Researcher: The target is a bacterial ribosomal RNA adenine dimethylase: MSKKAFIKEFLKKKKMIGSVVPSSKFLSKKMLDHLDFSFAEFVVELGPGTGVFTDRIIEKLGKDSTLLVIELNDTFYKDLKSRITDKRVHIRKGSASDLQKFMNELNILQADFIVSSLPLAMIPDILRKRIIIEVNTQLNNQGEFIQFQYSLQSFKLFKKVFNKVSVRPCLFNMPPAFVYSCKKN

The starting design is a 90-residue minibinder: DRTEEFLEAAAELALFFLENLAEIAENGDDPMEENLEELDEDFEERFEEIIENIDDDDDDDDDLIFLEIVVMISFLFFRYLRRAYRDRNR

Modelled complex:
């Protein structure tokens, strides 16, 4: 069977293979698996939503490490606060633009990793830029900011703020995503 | 010129993905995660090479949009191919 004939057969059939691939598995791996949590003392998560990456970070987090979680949405905040009892995890309701304030409350001077699910494309331009500048400021020199987006729109902003920016596609996610890895140095 | 080189590289990324996925399906082989992980890693490597060669000038927005389209087309084809594979192997 030729490749074109196979594609034609594919079009005749619906709803089979795509529902089997767990799309969040590939995204979670690309967001977190390159990070070495054994050296991470302070980790920040911005905009966790339902906490899919929060749960994965907790699994990887060192016993003496601190995870600061910042969520603006009251419903998500309350859900996370009620279900996460890990003493290493500190959940705050607020804007990511107040990152320094929340870090100071925990005596965190610099973050080793900042993991973000913030919907940056939906955030007003002035606030988005303020958040990204704040993230860069609060990272230690060897720290890494990890953000996924559904577009490449943020690439130019990140390159203006961070010294090194890489982008990895996550094809096997619904919808496809792009994982940004940004380093201060 | 730079635009032509970029378009060729982006098209080759889509063709690479399409051909590899079609071969997996033709072989009747669907050991799912292992084959997808290798293809995902190869796609990622090629994507990173393309995006690293995008200049920081004012016209790179069109290049980025085109690359987004290539990724979306690759994804849509993947979904189609996976559906056909399951239907054929019932």
């Amino acid at each position: 069977m030729s490749k074109k004939a196979f594609i034609k057969e594919f079009l005749k059939k619906k709803k089979m293979i795509g529902s089997v691939v767990p799309s969040s598995k590939f995204l979670s791996k690309k967001m977190l698996d390159h990070l070495d949590f054994s050296f991470a003392e302070f980790v920040v998560e911005l905009g966790p939503g339902t906490g899919v990456f929060t749960d994965r970070i907790i699994e990887k987090l060192g016993k003496d490490s601190t995870l600061l979680v910042i969520e603006l949405n009251d419903t998500f905040y309350k859900d996370l606060k009620s279900r996460i009892t890990d003493k290493r995890v500190h959940i705050r309701k607020g804007s990511a633009s107040d990152l320094q304030k929340f870090m100071n409350e925990l005596n965190i001077l610099q973050a080793d990793f900042i993991v973000s699910s913030l919907p940056l494309a939906m955030i007003p331009d002035i606030l988005r830029k303020r958040i990204i500048i704040e993230v860069n400021t609060q990272l230690n020199n060897q720290g890494e900011f990890i953000q996924f987006q559904y577009s490449l729109q943020s690439f130019k902003l990140f390159k203006k703020v961070f010294n090194k920016v890489s982008v990895r596609p996550c094809l096997f996610n619904m919808p496809p995503a792009f994982v940004y890895s940004c380093k201060k140095n | 010129d730079r635009t032509e080189e970029f378009l060729e590289a982006a098209a080759e990324l889509a063709l690479f993905f399409l051909e590899n996925l079609a071969e997996i399906a033709e072989n009747g082989d669907d050991p799912m995660e292992e084959n997808l992980e290798e293809l995902d890693e190869d796609f990622e490597e090629r994507f990173e090479e393309i995006i690293e060669n995008i200049d920081d000038d004012d016209d790179d927005d069109d290049d980025l949009i085109f690359l987004e389209i290539v990724v979306m087309i690759s994804f849509l084809f993947f979904r189609y191919l996976r559906r056909a594979y399951r239907d054929r192997n019932r």

What does the site look like?

Modeller: The target offers hydrophobic side chains, including Leu152, Phe155, Val167, Pro169, Leu171, Phe172 and Phe178, alongside positively charged Lys30, Lys156, Lys159 and Arg168. The binder meets them mainly with its second and third helices and the acidic loop between them. Every structure and binding outcome here is computed, not measured.

Researcher: With the starting design as the baseline, does Glu44Lys+Glu68Leu raise, lower or preserve predicted binding?

Modeller: It lowers it sharply, leaving no reliable pose. In the baseline, binder Glu44 forms a salt bridge with target Lys30, and binder Glu68 hydrogen-bonds to the backbone of target Leu152. Lysine probably introduces repulsion, and leucine's side chain cannot make that hydrogen bond. Either could be responsible.

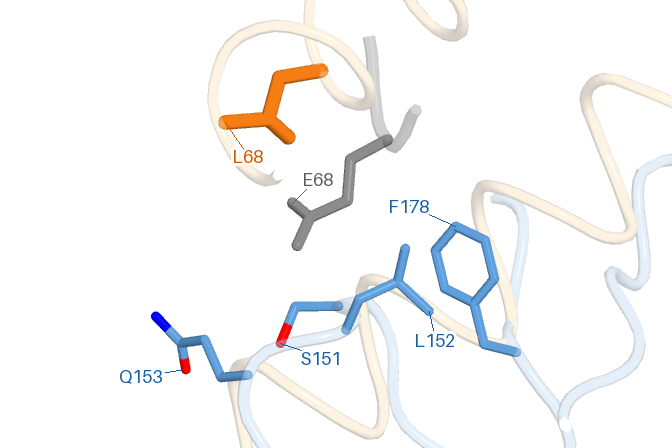
Glu68Leu is overlaid on the baseline pose near target Ser151, Leu152 and Phe178, with the old side chain gray, the new one orange and target residues blue. Dashes in these pictures mark polar contacts in a single prediction; the description keeps to bonds found in a majority of the models.

Researcher: Briefly, Phe43Lys+Phe75Ser and binding?

Modeller: The pair impairs predicted binding. Binder Phe43 rests against target Pro169 and Leu171, whereas lysine finds no stable partner. Serine at binder position 75 hydrogen-bonds to the backbone of target Leu171 but loses target Met174. The binder shifts, gaining some contacts while its Glu37 and Asp40 lose their salt bridges. The gains apparently cannot repay those losses and the missing rings.

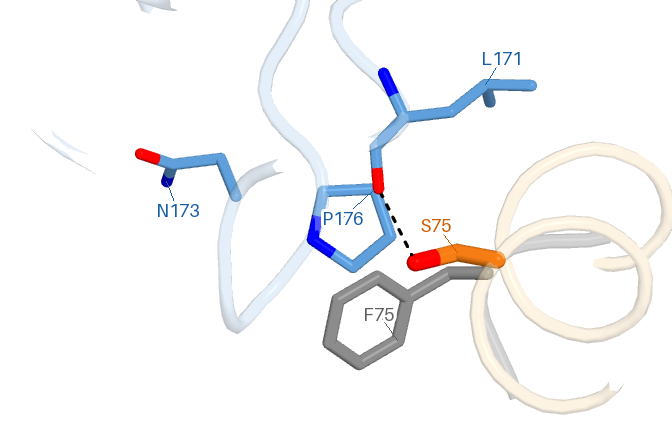
Phe75Ser is shown in the mutant's pose beside target Leu171, Asn173 and Pro176.

Researcher: Is the effect of Leu64Asp+Tyr80Trp on affinity positive, negative or null?

Modeller: Strongly negative in the prediction, with no dependable pose. Binder Leu64, on the third helix, lies against target Leu152 and Phe155, while binder Tyr80 has no consistent contact. Putting a charge against that hydrophobic patch is the likelier cause.

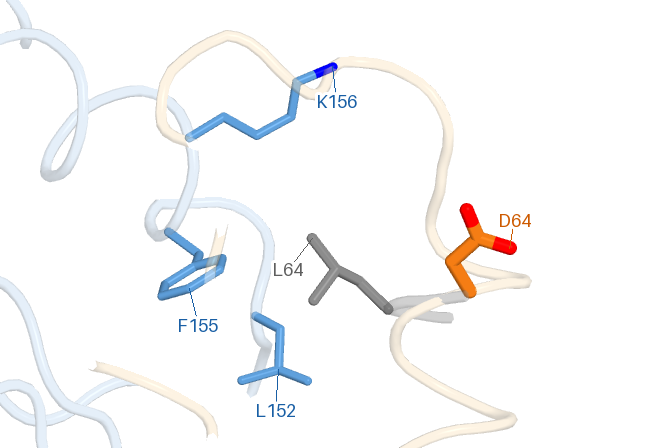
Leu64Asp is overlaid on the baseline pose near target Leu152, Phe155 and Lys156.

Researcher: Does Leu36Met+Glu37Phe raise, lower or preserve binding?

Modeller: It lowers predicted binding. On the second helix, methionine keeps target Phe172 and adds Phe26. Phenylalanine trades a salt bridge with target Lys29 for packing against target Lys25, Phe26 and Lys29, and the pose moves. The lost charge pair may matter more than the added packing.

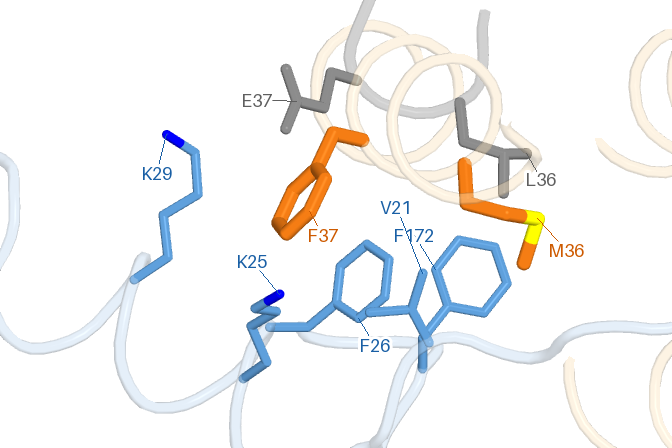
Leu36Met+Glu37Phe is shown with target Lys25, Phe26, Lys29 and Phe172.

Researcher: What about Glu23Asp+Tyr80Leu and binding?

Modeller: Essentially no predicted effect, so the baseline stays. Neither binder position holds a contact with the target before or after, although the pose shifts.

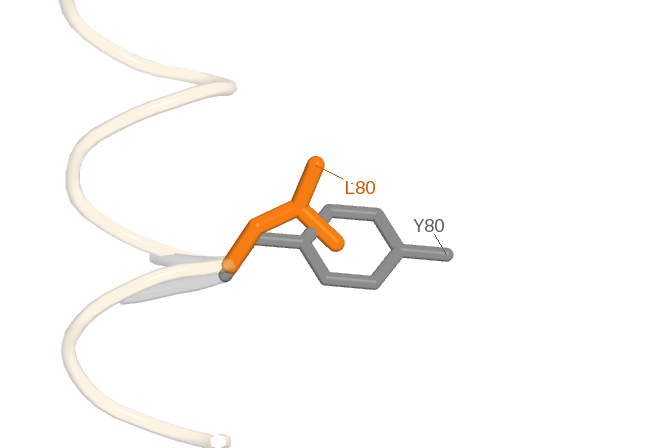
Tyr80Leu is shown in the mutant's pose, with no target residue near enough to draw.

Researcher: Is Glu19His+Arg86Lys positive, negative or null for affinity?

Modeller: About null, as modelled, and it is not kept. The pose moves, but these positions on the first and third helices engage the target in neither version.

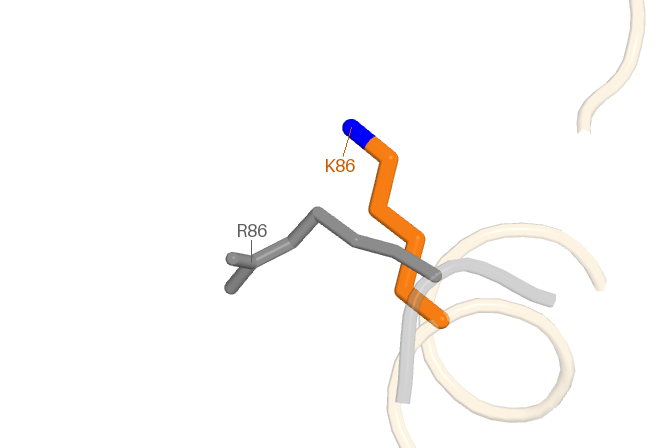
Arg86Lys is shown in the mutant's pose, without any target residue in drawing range.

Researcher: Does Glu33Asp+Phe47Ile raise, lower or preserve binding?

Modeller: It greatly lowers predicted binding, and the placement becomes uncertain. Binder Glu33 has no regular partner, but binder Phe47, on the second helix, spans target Leu152, Val167, Pro169 and Phe178. Isoleucine is hydrophobic too, yet probably too short and branched to fill the ring's space.

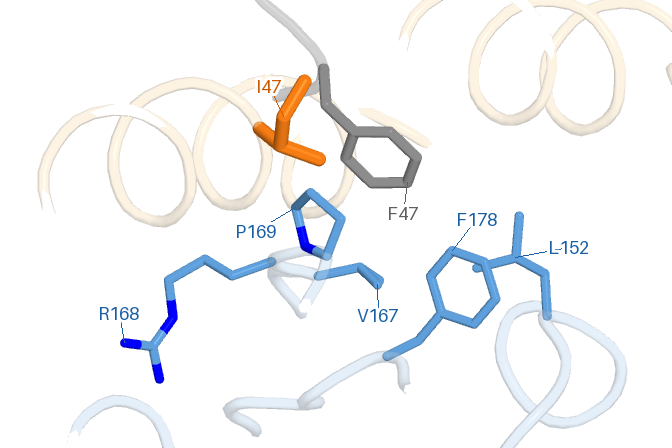
Phe47Ile is overlaid on the baseline pose among target Leu152, Val167, Pro169 and Phe178.

Researcher: Briefly, Leu67Glu+Asp87Gly?

Modeller: It severely impairs predicted binding, with no convincing pose. Binder Leu67 touches target Leu152, where a carboxylate is probably unwelcome. Binder Asp87 lies outside the interface, though glycine could loosen the third helix.

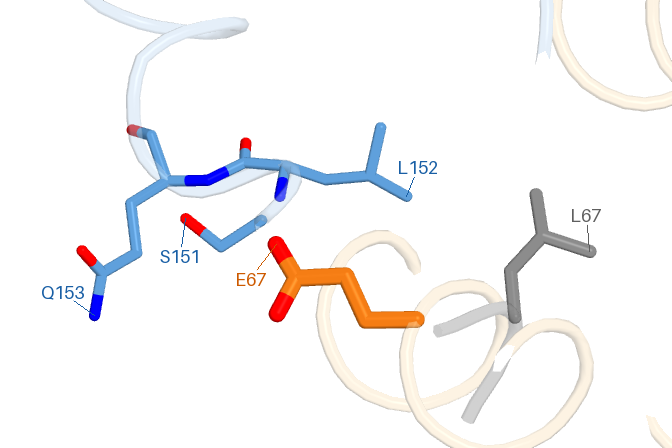
Leu67Glu is overlaid on the baseline pose beside target Ser151, Leu152 and Gln153.

Researcher: Is the effect of Glu26Asp+Phe43Arg positive, negative or null?

Modeller: Very negative for predicted affinity, and no trustworthy pose emerges. Binder Glu26 makes no lasting contact, so suspicion falls on position 43. Like lysine earlier, arginine puts a charge where a ring covers target Pro169 and Leu171.

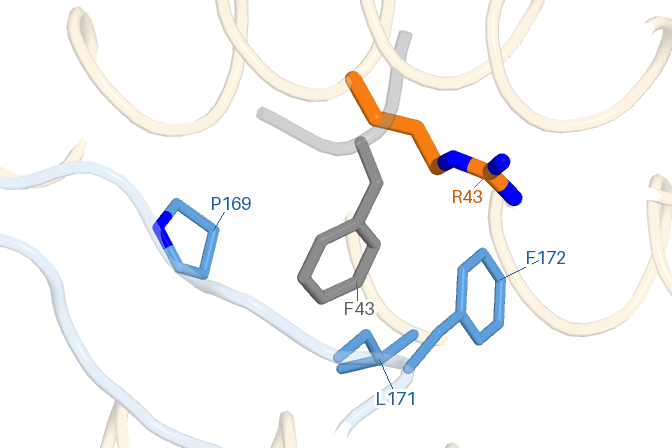
Phe43Arg is overlaid on the baseline pose near target Pro169, Leu171 and Phe172.

Researcher: Does Asp40Glu+Glu44Asn raise, lower or preserve binding?

Modeller: It raises predicted binding greatly, and this mutant becomes the baseline. Binder Glu40 retains the salt bridge to target Lys30 and, being one carbon longer, reaches the backbone of target Leu171 with a hydrogen bond. Binder Asn44 exchanges its salt bridge for hydrogen bonds to target Lys30 and the backbone of Pro169. As the pose adjusts, binder Val71 gains target Pro169, and binder Glu37 gives up its bridge to target Lys29 and meets Phe172. The new backbone bonds plausibly anchor the second helix, but neither replacement can be credited alone.

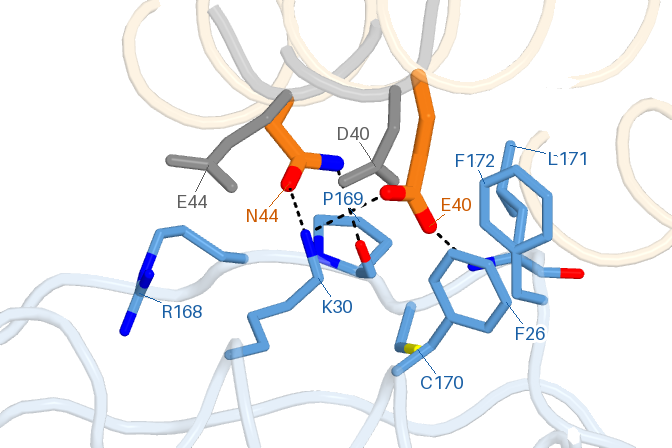
Asp40Glu+Glu44Asn is shown with target Lys30, Arg168, Pro169, Leu171 and Phe172.

Researcher: On that baseline, Glu40Tyr+Val71Tyr and binding?

Modeller: It badly impairs predicted binding, leaving the pose unresolved. Tyrosine at binder position 40 cannot form the salt bridge with target Lys30. At position 71, it may crowd target Pro169 and Phe178, where the small valine fits.

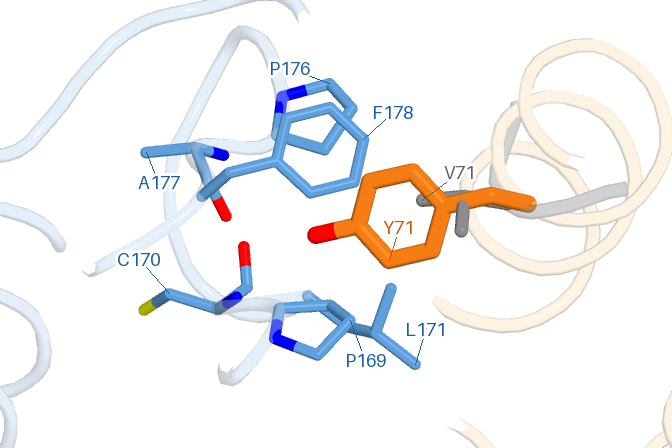
Val71Tyr is overlaid on the baseline pose near target Pro169, Leu171, Pro176 and Phe178.

Researcher: Is Phe17Lys+Leu64Asp positive, negative or null?

Modeller: Strongly negative for computed affinity, without a credible pose. Binder Phe17 reaches target Leu171 from the first helix, and binder Leu64 covers target Leu152, Phe155 and Lys156. Both become charged. Leu64Asp recurs with the same result, which implicates it without isolating it.

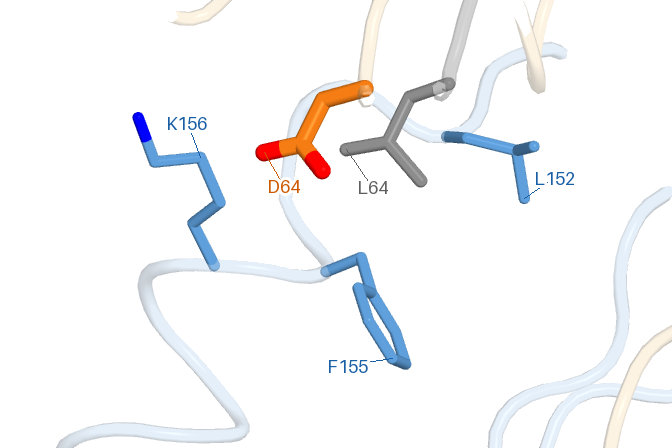
Leu64Asp is superimposed on the baseline pose beside target Leu152, Phe155 and Lys156.

Researcher: Does Phe43Leu+Tyr85Leu raise, lower or preserve binding?

Modeller: It lowers predicted binding steeply. Binder Leu43 keeps target Pro169 but loses Leu171, and binder Leu85 lacks the tyrosine's contact with target Ile17. Binder Glu40 gains a hydrogen bond to the backbone of target Phe172, apparently too little compensation. Leucine may lack the necessary reach at either position.

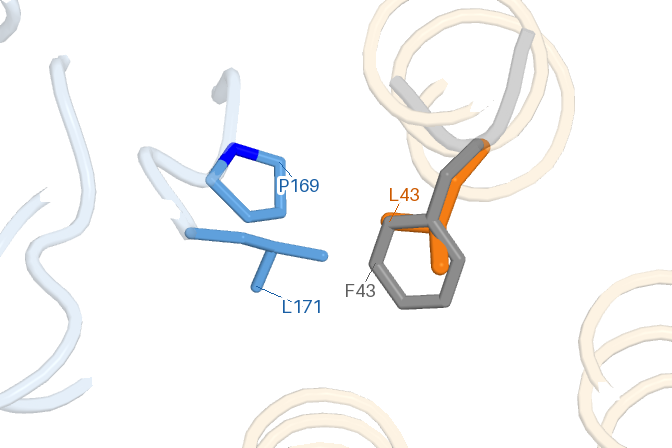
Phe43Leu is shown against target Pro169 and Leu171.

Researcher: Briefly, Arg79Glu+Tyr80Ala and binding?

Modeller: It improves predicted binding, and both replacements join the baseline. On the third helix, position 79 contacts target Met174 either way, while alanine drops the tyrosine's glancing contact with target Ile7 and Lys8. The pose shifts, but the contacts do not explain the gain. A more negative binder may suit this lysine-rich target.

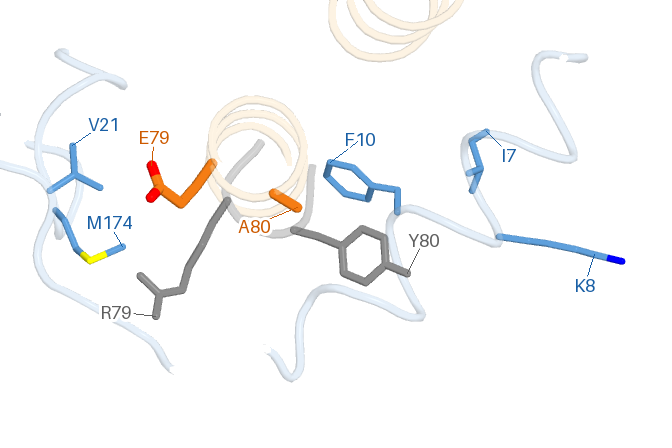
Arg79Glu+Tyr80Ala is shown with target Ile7, Lys8, Phe10 and Met174.

Researcher: Is the effect of Glu33Met+Glu48Gln positive, negative or null?

Modeller: Negative for predicted affinity, so it is not kept. Binder Met33 settles against target Phe26 and Phe172, which glutamate only grazes, while binder position 48 moves from target Arg168 to Ser166. Elsewhere, binder Met72 gains target Phe10, but binder Glu37 and Glu79 lose target Phe26 and Met174, respectively. Removing two negative charges may weaken attraction to the basic surface.

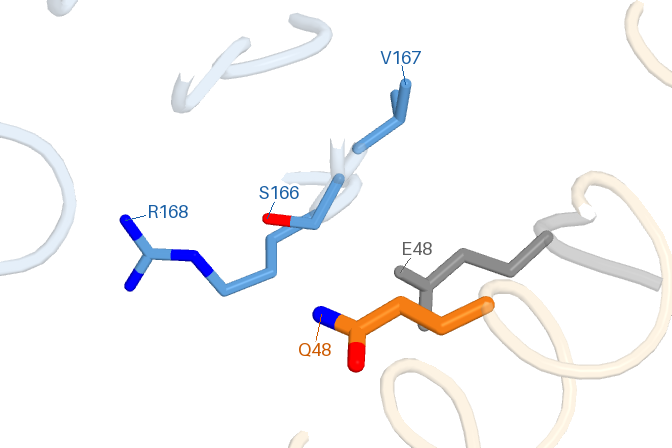
Glu48Gln is shown beside target Ser166, Val167 and Arg168.

Researcher: Which design comes out best overall?

Modeller: The one carrying Asp40Glu+Glu44Asn+Arg79Glu+Tyr80Ala, with a confidently modelled interface and far better predicted binding than the start: DRTEEFLEAAAELALFFLENLAEIAENGDDPMEENLEELEEDFNERFEEIIENIDDDDDDDDDLIFLEIVVMISFLFFEALRRAYRDRNR

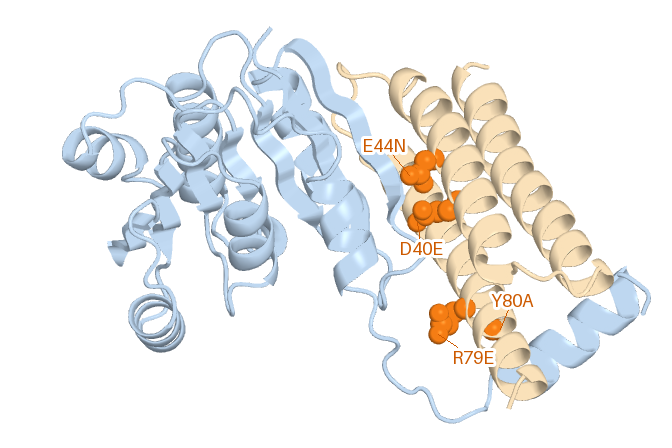
The final complex has the target in pale blue and the binder in pale orange, with the replaced side chains as orange spheres.

Researcher: What does this target want from a binder?

Modeller: The predictions favor a close-fitting hydrophobic core, although paired replacements make each position's role an inference. That means binder rings at 43, 47 and 75, leucines at 64 and 67, and a compact valine at 71, together covering target Leu152, Phe155, Pro169, Leu171 and Phe178.

Around it, they favor polar side chains that reach the target's backbone: binder Glu40 and Asn44, which also engage target Lys30, and binder Glu68. The best design also keeps its acidic loop facing target Lys156 and Lys159, with glutamates at binder positions 37, 48 and 79. The predictions argue against charging the core, shrinking its rings, crowding position 71, or trading acidic edge residues for extra hydrophobic contact.